Shaping an antibody to a polar surface of helices and loops

How does an antibody grip a surface whose polar groups are already well served by water? That is the problem at this site on the DNA starvation/stationary phase protection protein from a Gracilibacteria bacterium, where charged helices lie beside a loop with exposed backbone. Every structure and outcome here is a computational prediction, and nothing has been assayed.

Target: MMNEETKNLSTSALNHLLAAFTVTAQNARFCHWNVVGPVFEDNHEMFEDLYTFLAESIDEIAERVRALQEFPMSKLADYLTETSLQEYSLPMTAPQMQGAVLKDLEHISDEMHTFIKNTEDDHVTQDLIIGLKKEIEKKAWMFRAMLGK

Starting antibody Fv: VH: DVQLQESGPSLVKPSQTLSLTCSVTGDSININTWSWIRKFPGNRLEYMGYVSNDGSLNYNPSLKSRISITRDTSKNQYYLDLNSVTTEDTATYYCANLQYGYWGQGTLVTVSA VL: DIVLTQSPATLSVTPGNSVSLSCRASQSVSRKFHWYQQKSHESPRLLIKYAYIQHSGIPSRFSGSGSGTDFTLSINSVETEDFGMYFCQQGFGGSVTFGGGTKLEIK

The two are predicted to dock like this:
Amino acid sequence: MMNEETKNLSTSALNHLLAAFTVTAQNARFCHWNVVGPVFEDNHEMFEDLYTFLAESIDEIAERVRALQEFPMSKLADYLTETSLQEYSLPMTAPQMQGAVLKDLEHISDEMHTFIKNTEDDHVTQDLIIGLKKEIEKKAWMFRAMLGK
Amino acid sequence: DVQLQESGPSLVKPSQTLSLTCSVTGDSININTWSWIRKFPGNRLEYMGYVSNDGSLNYNPSLKSRISITRDTSKNQYYLDLNSVTTEDTATYYCANLQYGYWGQGTLVTVSA
Amino acid sequence: DIVLTQSPATLSVTPGNSVSLSCRASQSVSRKFHWYQQKSHESPRLLIKYAYIQHSGIPSRFSGSGSGTDFTLSINSVETEDFGMYFCQQGFGGSVTFGGGTKLEIK
């Protein structure tokens, strides 16, 4: 069994990611529902692919917290309090939606750098976070490419 | 890259209104939350207020009777009005996005007769 | 109002040594707590967000710890470019306040 300090660092990192991924997933749904314009179908699919990936990732994160014998943060209000990410509001153009999602993914990826360091004594949690960071960066690249960057 | 730039007068007379503009490039002001902060002589920082993505406002209670924050999304600018200024309002004024750590260069405003 | 008390007010250090800066909140702010650096004639620079999360581009020698009311910024092996003012900031419950600052100066 891991010591209490290591478990607390892992649980803290996982709960922060749980909050960030949940808010991002809902923002991706917001974009999926509201996007318009000449590349509608590509945007519509990309936002759906994102929130589908995040939904799967949310489950993995929460179940890892349970495997550590802790309880995952589970209330929407608590997620909004925990994360710095903001819910989107209309009006937004398709490029603004792509740009906002990209900035949020980059923000999450930067925070995961600290979480990877802080979980160095919990290899299983660290490996999970490394794998998620890889996928987040791949999603960020795809949105960056859509913006011509 | 996101850039914020303050503009406005550097000298304001007591009892007048201090009016500043923040011009934002690289991001849209109807997305995220945009703040005004000031630094007094002697290095004390004071949060003044913000406007959020949906136009909602938050003001420091100590300034609520004198402060107004507005925006013009077509120009990608947001504004500070501080009424009835005194010499104690002499400070460097910053616009900022605190979530992402973006700050303008700051503009010194001196309140003097 | 949530008051942030920074200590010490001034900290003199020889480059290469390590230091810790303290900030105490008058009530719990959980981890809605951030550290900034401000050098003369520059804008504030975000260092650490949410008590311990390093902001993008910040050197690894800067780290943060604490939760609730007691927070620490640590600088391992201070470099000459690190001298200046350091401020803590809380954002709990829609409130935004800053500490009075700690001046880090060469010994």

Numbering runs sequentially along each chain. Changes are made to the antibody, and the residues it contacts belong to the target. Each round is compared with the incumbent, the best design so far.

1. Heavy-chain Asp27 grazes Lys103. With Asp27→Glu, would the complex be more or less stable? It is predicted to be about equally stable, so Asp stays. Glu keeps the charge and adds length, yet it too only grazes Lys103.

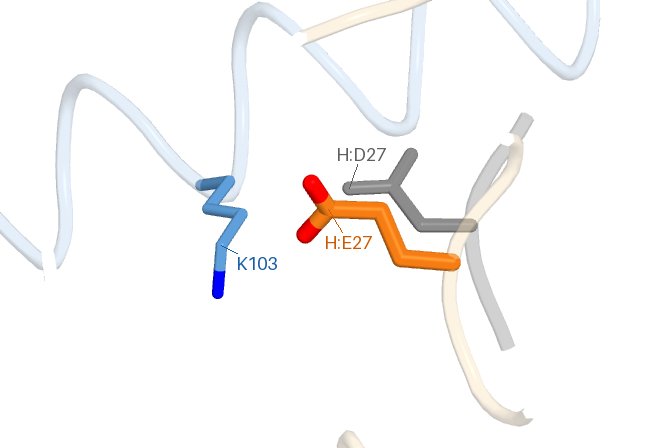
Heavy-chain Asp27→Glu beside Lys103, with the old side chain gray, the new one orange and target residues blue. These views use one predicted model apiece and draw its polar contacts as dashes; the discussion ignores those that don't recur across predictions.

2. Heavy-chain Ser28 hydrogen-bonds to Gln96, while light-chain Lys32 rests on Thr81 and bonds to its backbone. Do Ser28→Phe and Lys32→Arg gain or lose affinity? They gain predicted affinity, and both are kept. Phe lies against Gln96, and Arg bonds to the backbone of Leu80, Thr81 and Thr83. Its branched guanidinium group plausibly suits a run of carbonyls, though either change could be responsible.

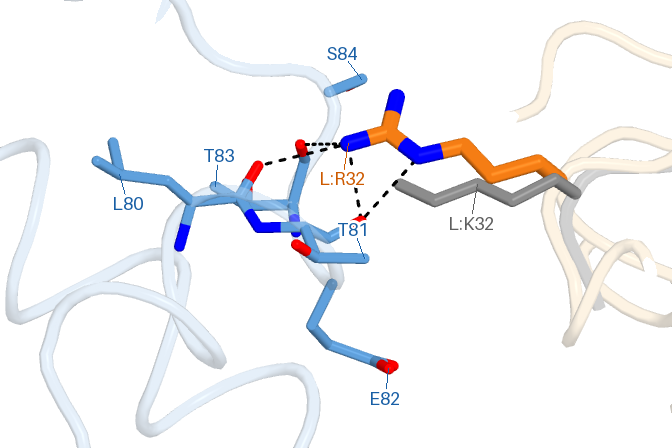
Light-chain Lys32→Arg with the target stretch from Leu80 to Ser84.

3. Heavy-chain Tyr100 sits against Lys103 and His107 and hydrogen-bonds to Asp104; heavy-chain Tyr102 bonds to Lys103. Would we regret ordering Tyr100→Leu with Tyr102→Asp? Probably, since predicted binding is far worse. Leu hardly reaches His107, Asp finds no lasting partner, and light-chain Arg32 loses its backbone bonds. The shorter side chains seem unable to replace the rings.

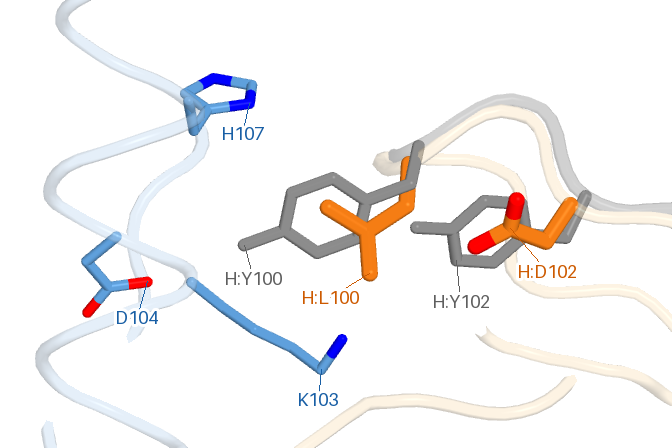
Heavy-chain Tyr100→Leu and Tyr102→Asp near Lys103, Asp104 and His107.

4. Heavy-chain Gln99 leans on Ser84 and bonds to its backbone. Is Gln99→Arg favourable or unfavourable? It is predicted to be favourable and joins the incumbent. Arg preserves those contacts while also touching and hydrogen-bonding to Gln86. Longer reach and extra donors likely let it hold more of the loop.

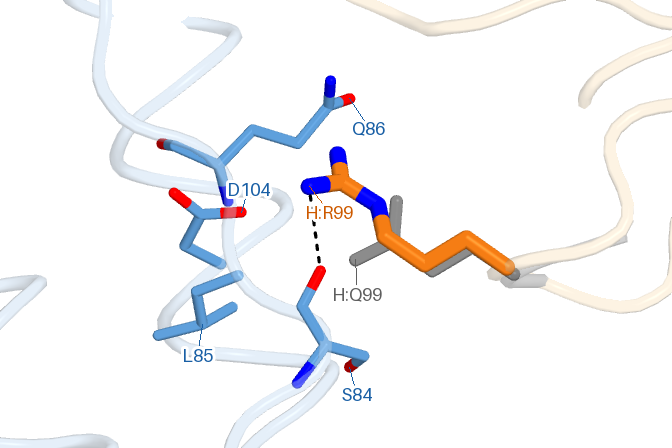
Heavy-chain Gln99→Arg among Ser84, Leu85, Gln86 and Asp104.

5. Heavy-chain Asn30 hydrogen-bonds to Gln96 and the Pro91 backbone, and light-chain Arg31 to Ser12. Do Asn30→His and Arg31→His make a better binder? No, it is predicted to be comparable, and neither is kept. His30 reproduces the bonds of Asn, while His31 leaves Ser12 and brushes Glu82.

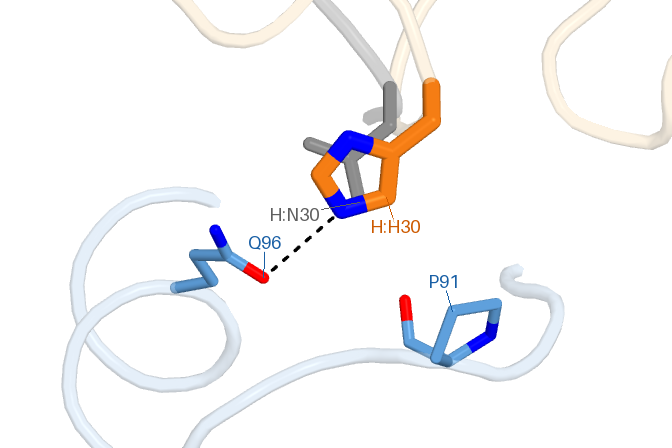
Heavy-chain Asn30→His beside Pro91 and Gln96.

6. Light-chain Arg31 therefore still bonds to Ser12. Would Arg31→Tyr raise or lower the stability of the complex? Predicted stability falls. Tyr gives up Ser12 and scarcely meets Glu82. Since His lost the same bond in a comparable design, that loss alone is an incomplete explanation; the larger ring may fit poorly.

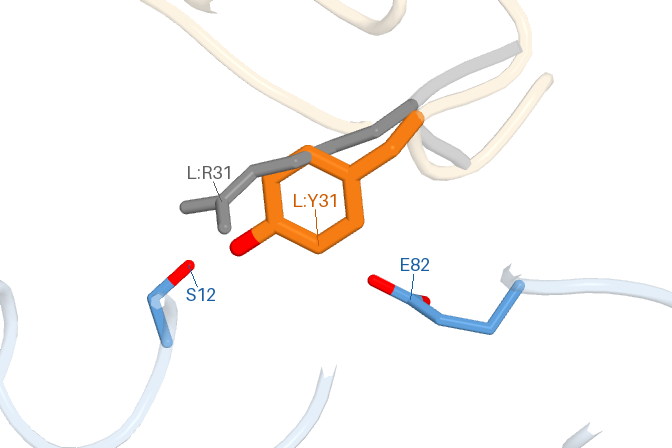
Light-chain Arg31→Tyr near Ser12 and Glu82.

7. Heavy-chain Asp27 now rests against Lys103, and heavy-chain Asn32 skims Gln86. Is affinity gained or lost with Asp27→Asn and Asn32→Gly? The predicted loss is large. Both replacements make only faint contact, and heavy-chain Arg99 loses its bond to Gln86. Removing a negative charge beside lysine could hurt, as could loosening the antibody loop with glycine.

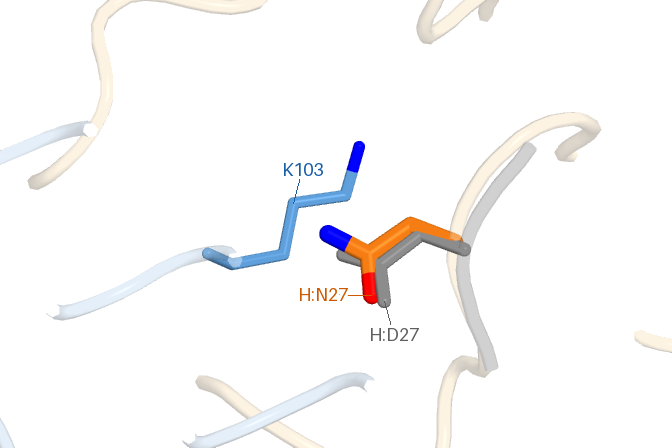
Heavy-chain Asp27→Asn beside Lys103.

8. Heavy-chain Asp27 touches Lys103, heavy-chain Ile31 nestles against Met92 and Ala100, and light-chain Arg31 bonds to Ser12. Would ordering Asp27→Gln, Ile31→Leu and Arg31→Ser be a cause for regret? Probably, as modelled binding is far worse. Gln only skims Lys103, Leu trades Ala100 for Gln96, and Ser bonds to Glu82. The missing acid and another lost Arg99 bond to Gln86 echo round 7, but no single cause is isolated.

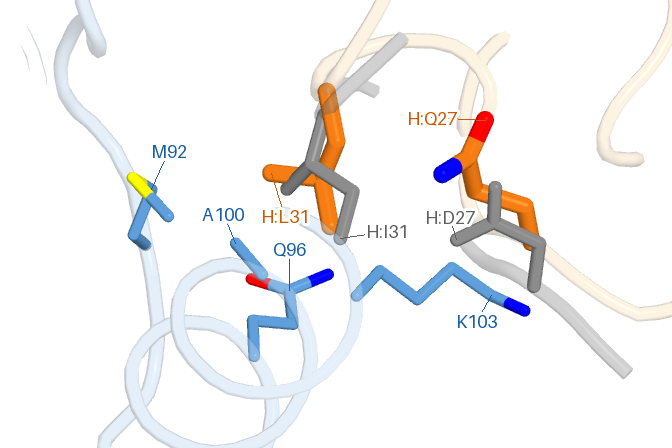
Heavy-chain Ile31→Leu and Asp27→Gln with Met92, Gln96, Ala100 and Lys103.

9. Light-chain Ser56 hydrogen-bonds to Asp110 through both backbone and side chain. Is Ser56→Tyr favourable or unfavourable? Neither; it looks neutral in the prediction, and Ser stays. Tyr lies against Asp110 instead, so added surface contact may offset the lost bonds.

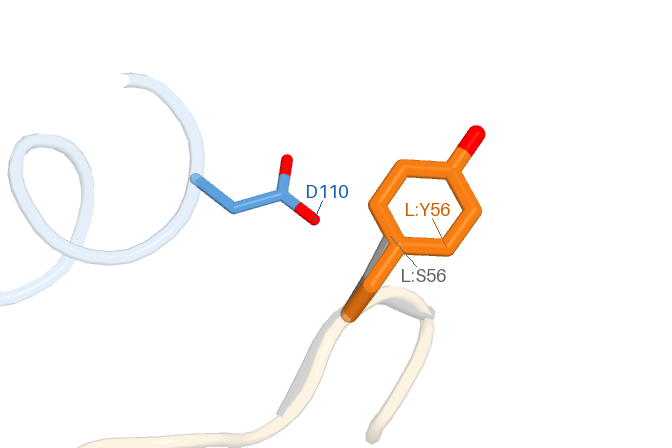
Light-chain Ser56→Tyr beside Asp110.

10. Heavy-chain Arg99 holds Ser84 and Gln86, and light-chain Arg32 bonds to the backbone of Thr81 and Thr83. Is the variant with Arg99→His and Arg32→Lys the better binder? No, it is predicted to be worse. His only brushes the loop, and Lys retains Thr81 but misses Thr83. A new salt bridge from heavy-chain Asp27 to Lys103 apparently cannot make up for the weaker hold.

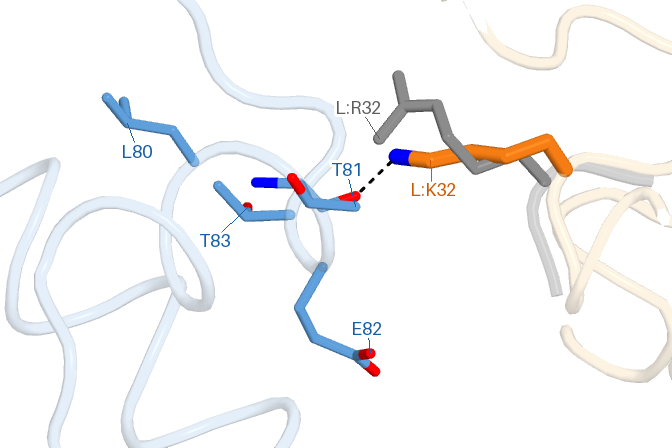
Light-chain Arg32→Lys with Leu80, Thr81, Glu82 and Thr83.

11. Heavy-chain Gly26 has no lasting target contact, light-chain Arg31 bonds to Ser12, and light-chain Phe92 grazes Thr81. Would Gly26→Ser, Arg31→Lys and Phe92→Gly leave the complex more or less stable? Far less stable, by prediction. The antibody cannot be placed reliably on the target, so contacts offer no explanation. Removing one glycine and introducing another might disturb the loops' shapes.

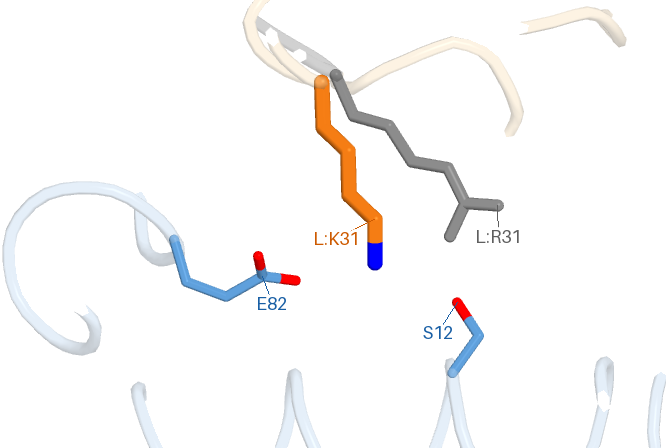
Light-chain Arg31→Lys with Ser12 and Glu82.

12. Heavy-chain Asn30 links Gln96 and the Pro91 backbone. Does Asn30→Tyr gain or lose affinity? It loses predicted affinity. Tyr touches and bonds to Gln96 but releases Pro91, and heavy-chain Arg99 loses its bond to Gln86. The more compact Asn and His both reach Pro91, suggesting that this spot suits a smaller donor.

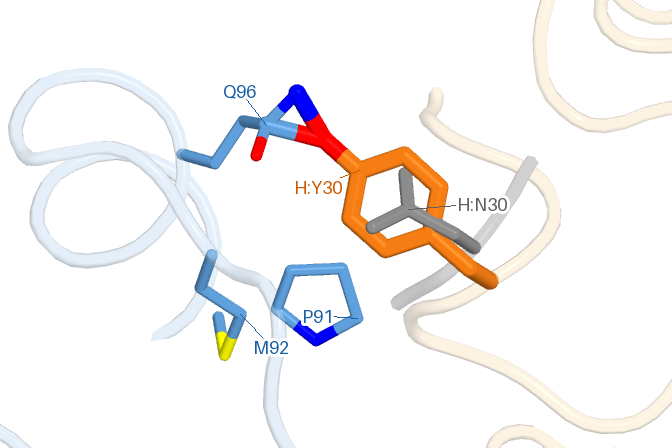
Heavy-chain Asn30→Tyr with Pro91, Met92 and Gln96.

13. Light-chain Arg31 bonds to Ser12, while light-chain Gly91 has no steady partner. Would we regret ordering Arg31→His with Gly91→Asp? No, predicted binding improves, and both are carried forward. His brushes Glu82 and Asp makes no lasting target contact, but light-chain Tyr50 settles against His16 and light-chain Phe92 against Thr81. The benefit may be indirect, and neither change is tested alone.

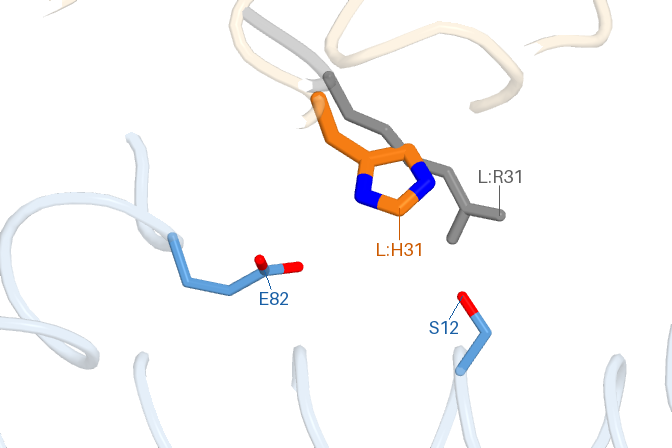
Light-chain Arg31→His near Ser12 and Glu82.

14. Heavy-chain Asp27 rests on Lys103 and heavy-chain Phe28 on Gln96. Are Asp27→Glu and Phe28→Leu favourable together? They are predicted to be unfavourable. Glu only grazes Lys103, Leu still meets Gln96, and heavy-chain Asn30 loses its bond to Pro91. Glu was neutral in round 1, so suspicion falls on losing the flat ring, although the surrounding design has since changed.

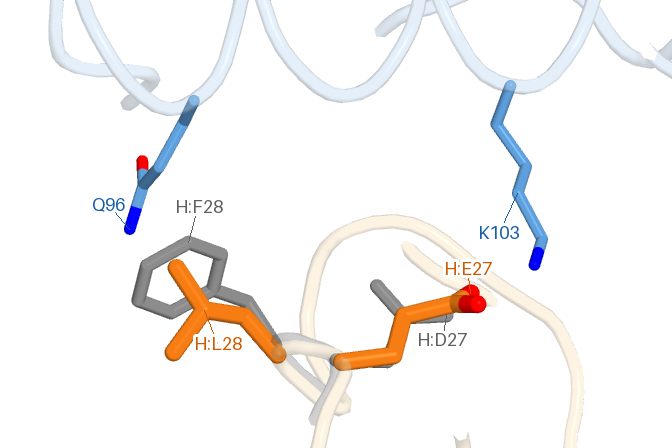
Heavy-chain Phe28→Leu and Asp27→Glu beside Gln96 and Lys103.

15. Heavy-chain Phe28 covers Gln96, heavy-chain Arg99 holds Ser84 and now forms a salt bridge with Asp104, and light-chain Arg32 grips the Thr81 and Thr83 backbone. Do Phe28→Ser, Arg99→Gln and Arg32→Lys, which restore the starting residues, give a better binder? No, it is predicted to be far worse. Ser hardly touches Gln96, Gln keeps Ser84 without the salt bridge, and Lys misses Thr83. This supports the value of the three incumbent residues as a group.

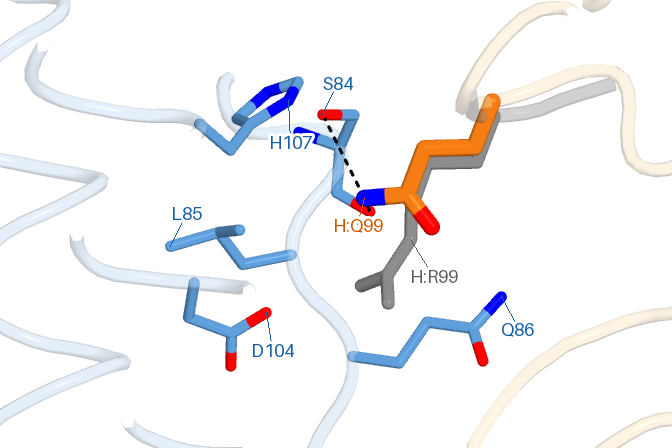
Heavy-chain Arg99→Gln among Ser84, Gln86, Asp104 and His107.

16. Heavy-chain Ile29 has no steady target contact, heavy-chain Tyr100 bonds to Asp104 and lies on His107, and light-chain Tyr50 touches His16 and Ser84. With Ile29→Val, Tyr100→Trp and Tyr50→Ser, is the complex more or less stable? It is predicted to be more stable, and all three are kept. Val stays out of contact, Trp meets His107 without the Asp104 bond, and Ser skims His16 and Glu82. Light-chain His31 gains a bond to Glu82, and light-chain Lys49 one to His107. A broader ring and a smaller residue at light-chain 50 may let the surfaces settle together, but the credit cannot be divided.

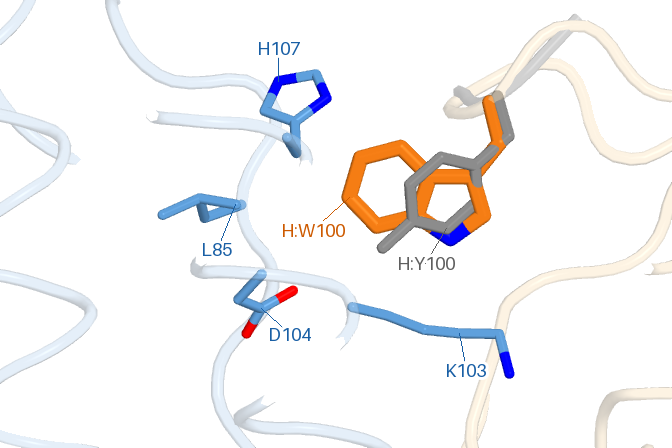
Heavy-chain Tyr100→Trp with Leu85, Lys103, Asp104 and His107.

The round 16 design is the best overall, predicted to bind far better than the start and with a confidently modelled interface. It carries heavy-chain Phe28, Val29, Arg99 and Trp100, and light-chain His31, Arg32, Ser50 and Asp91.

Final antibody Fv: VH: DVQLQESGPSLVKPSQTLSLTCSVTGDFVNINTWSWIRKFPGNRLEYMGYVSNDGSLNYNPSLKSRISITRDTSKNQYYLDLNSVTTEDTATYYCANLRWGYWGQGTLVTVSA VL: DIVLTQSPATLSVTPGNSVSLSCRASQSVSHRFHWYQQKSHESPRLLIKSAYIQHSGIPSRFSGSGSGTDFTLSINSVETEDFGMYFCQQDFGGSVTFGGGTKLEIK

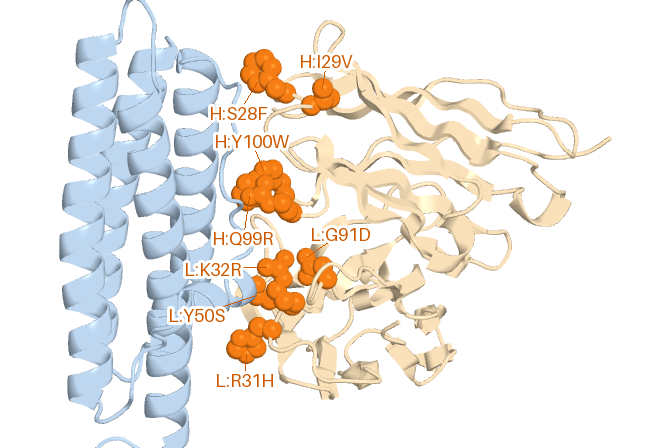
The final complex, with the target pale blue, the antibody pale orange and side chains that differ from the start as orange spheres.

What, then, does this target want? The predictions favour long hydrogen-bond donors along its Thr81 to Gln86 stretch, supplied by Arg at heavy-chain 99 and light-chain 32. They also favour aromatic rings at heavy-chain 28 against Gln96 and heavy-chain 100 against His107, and probably an acid at heavy-chain 27 beside Lys103. Of the retained changes, only Arg99 is tested alone.

Around these, heavy-chain Thr33 and Asn53 bond to Gln86, and heavy-chain Ile31 offers a nonpolar side chain to Met92. Light-chain Tyr52 and Ile53 cover Phe115, while light-chain Lys49 and Ser56 supply polar partners for Asp110. The predictions argue against shortening the two arginines, replacing those rings with Leu, or putting Tyr at heavy-chain 30 or light-chain 31.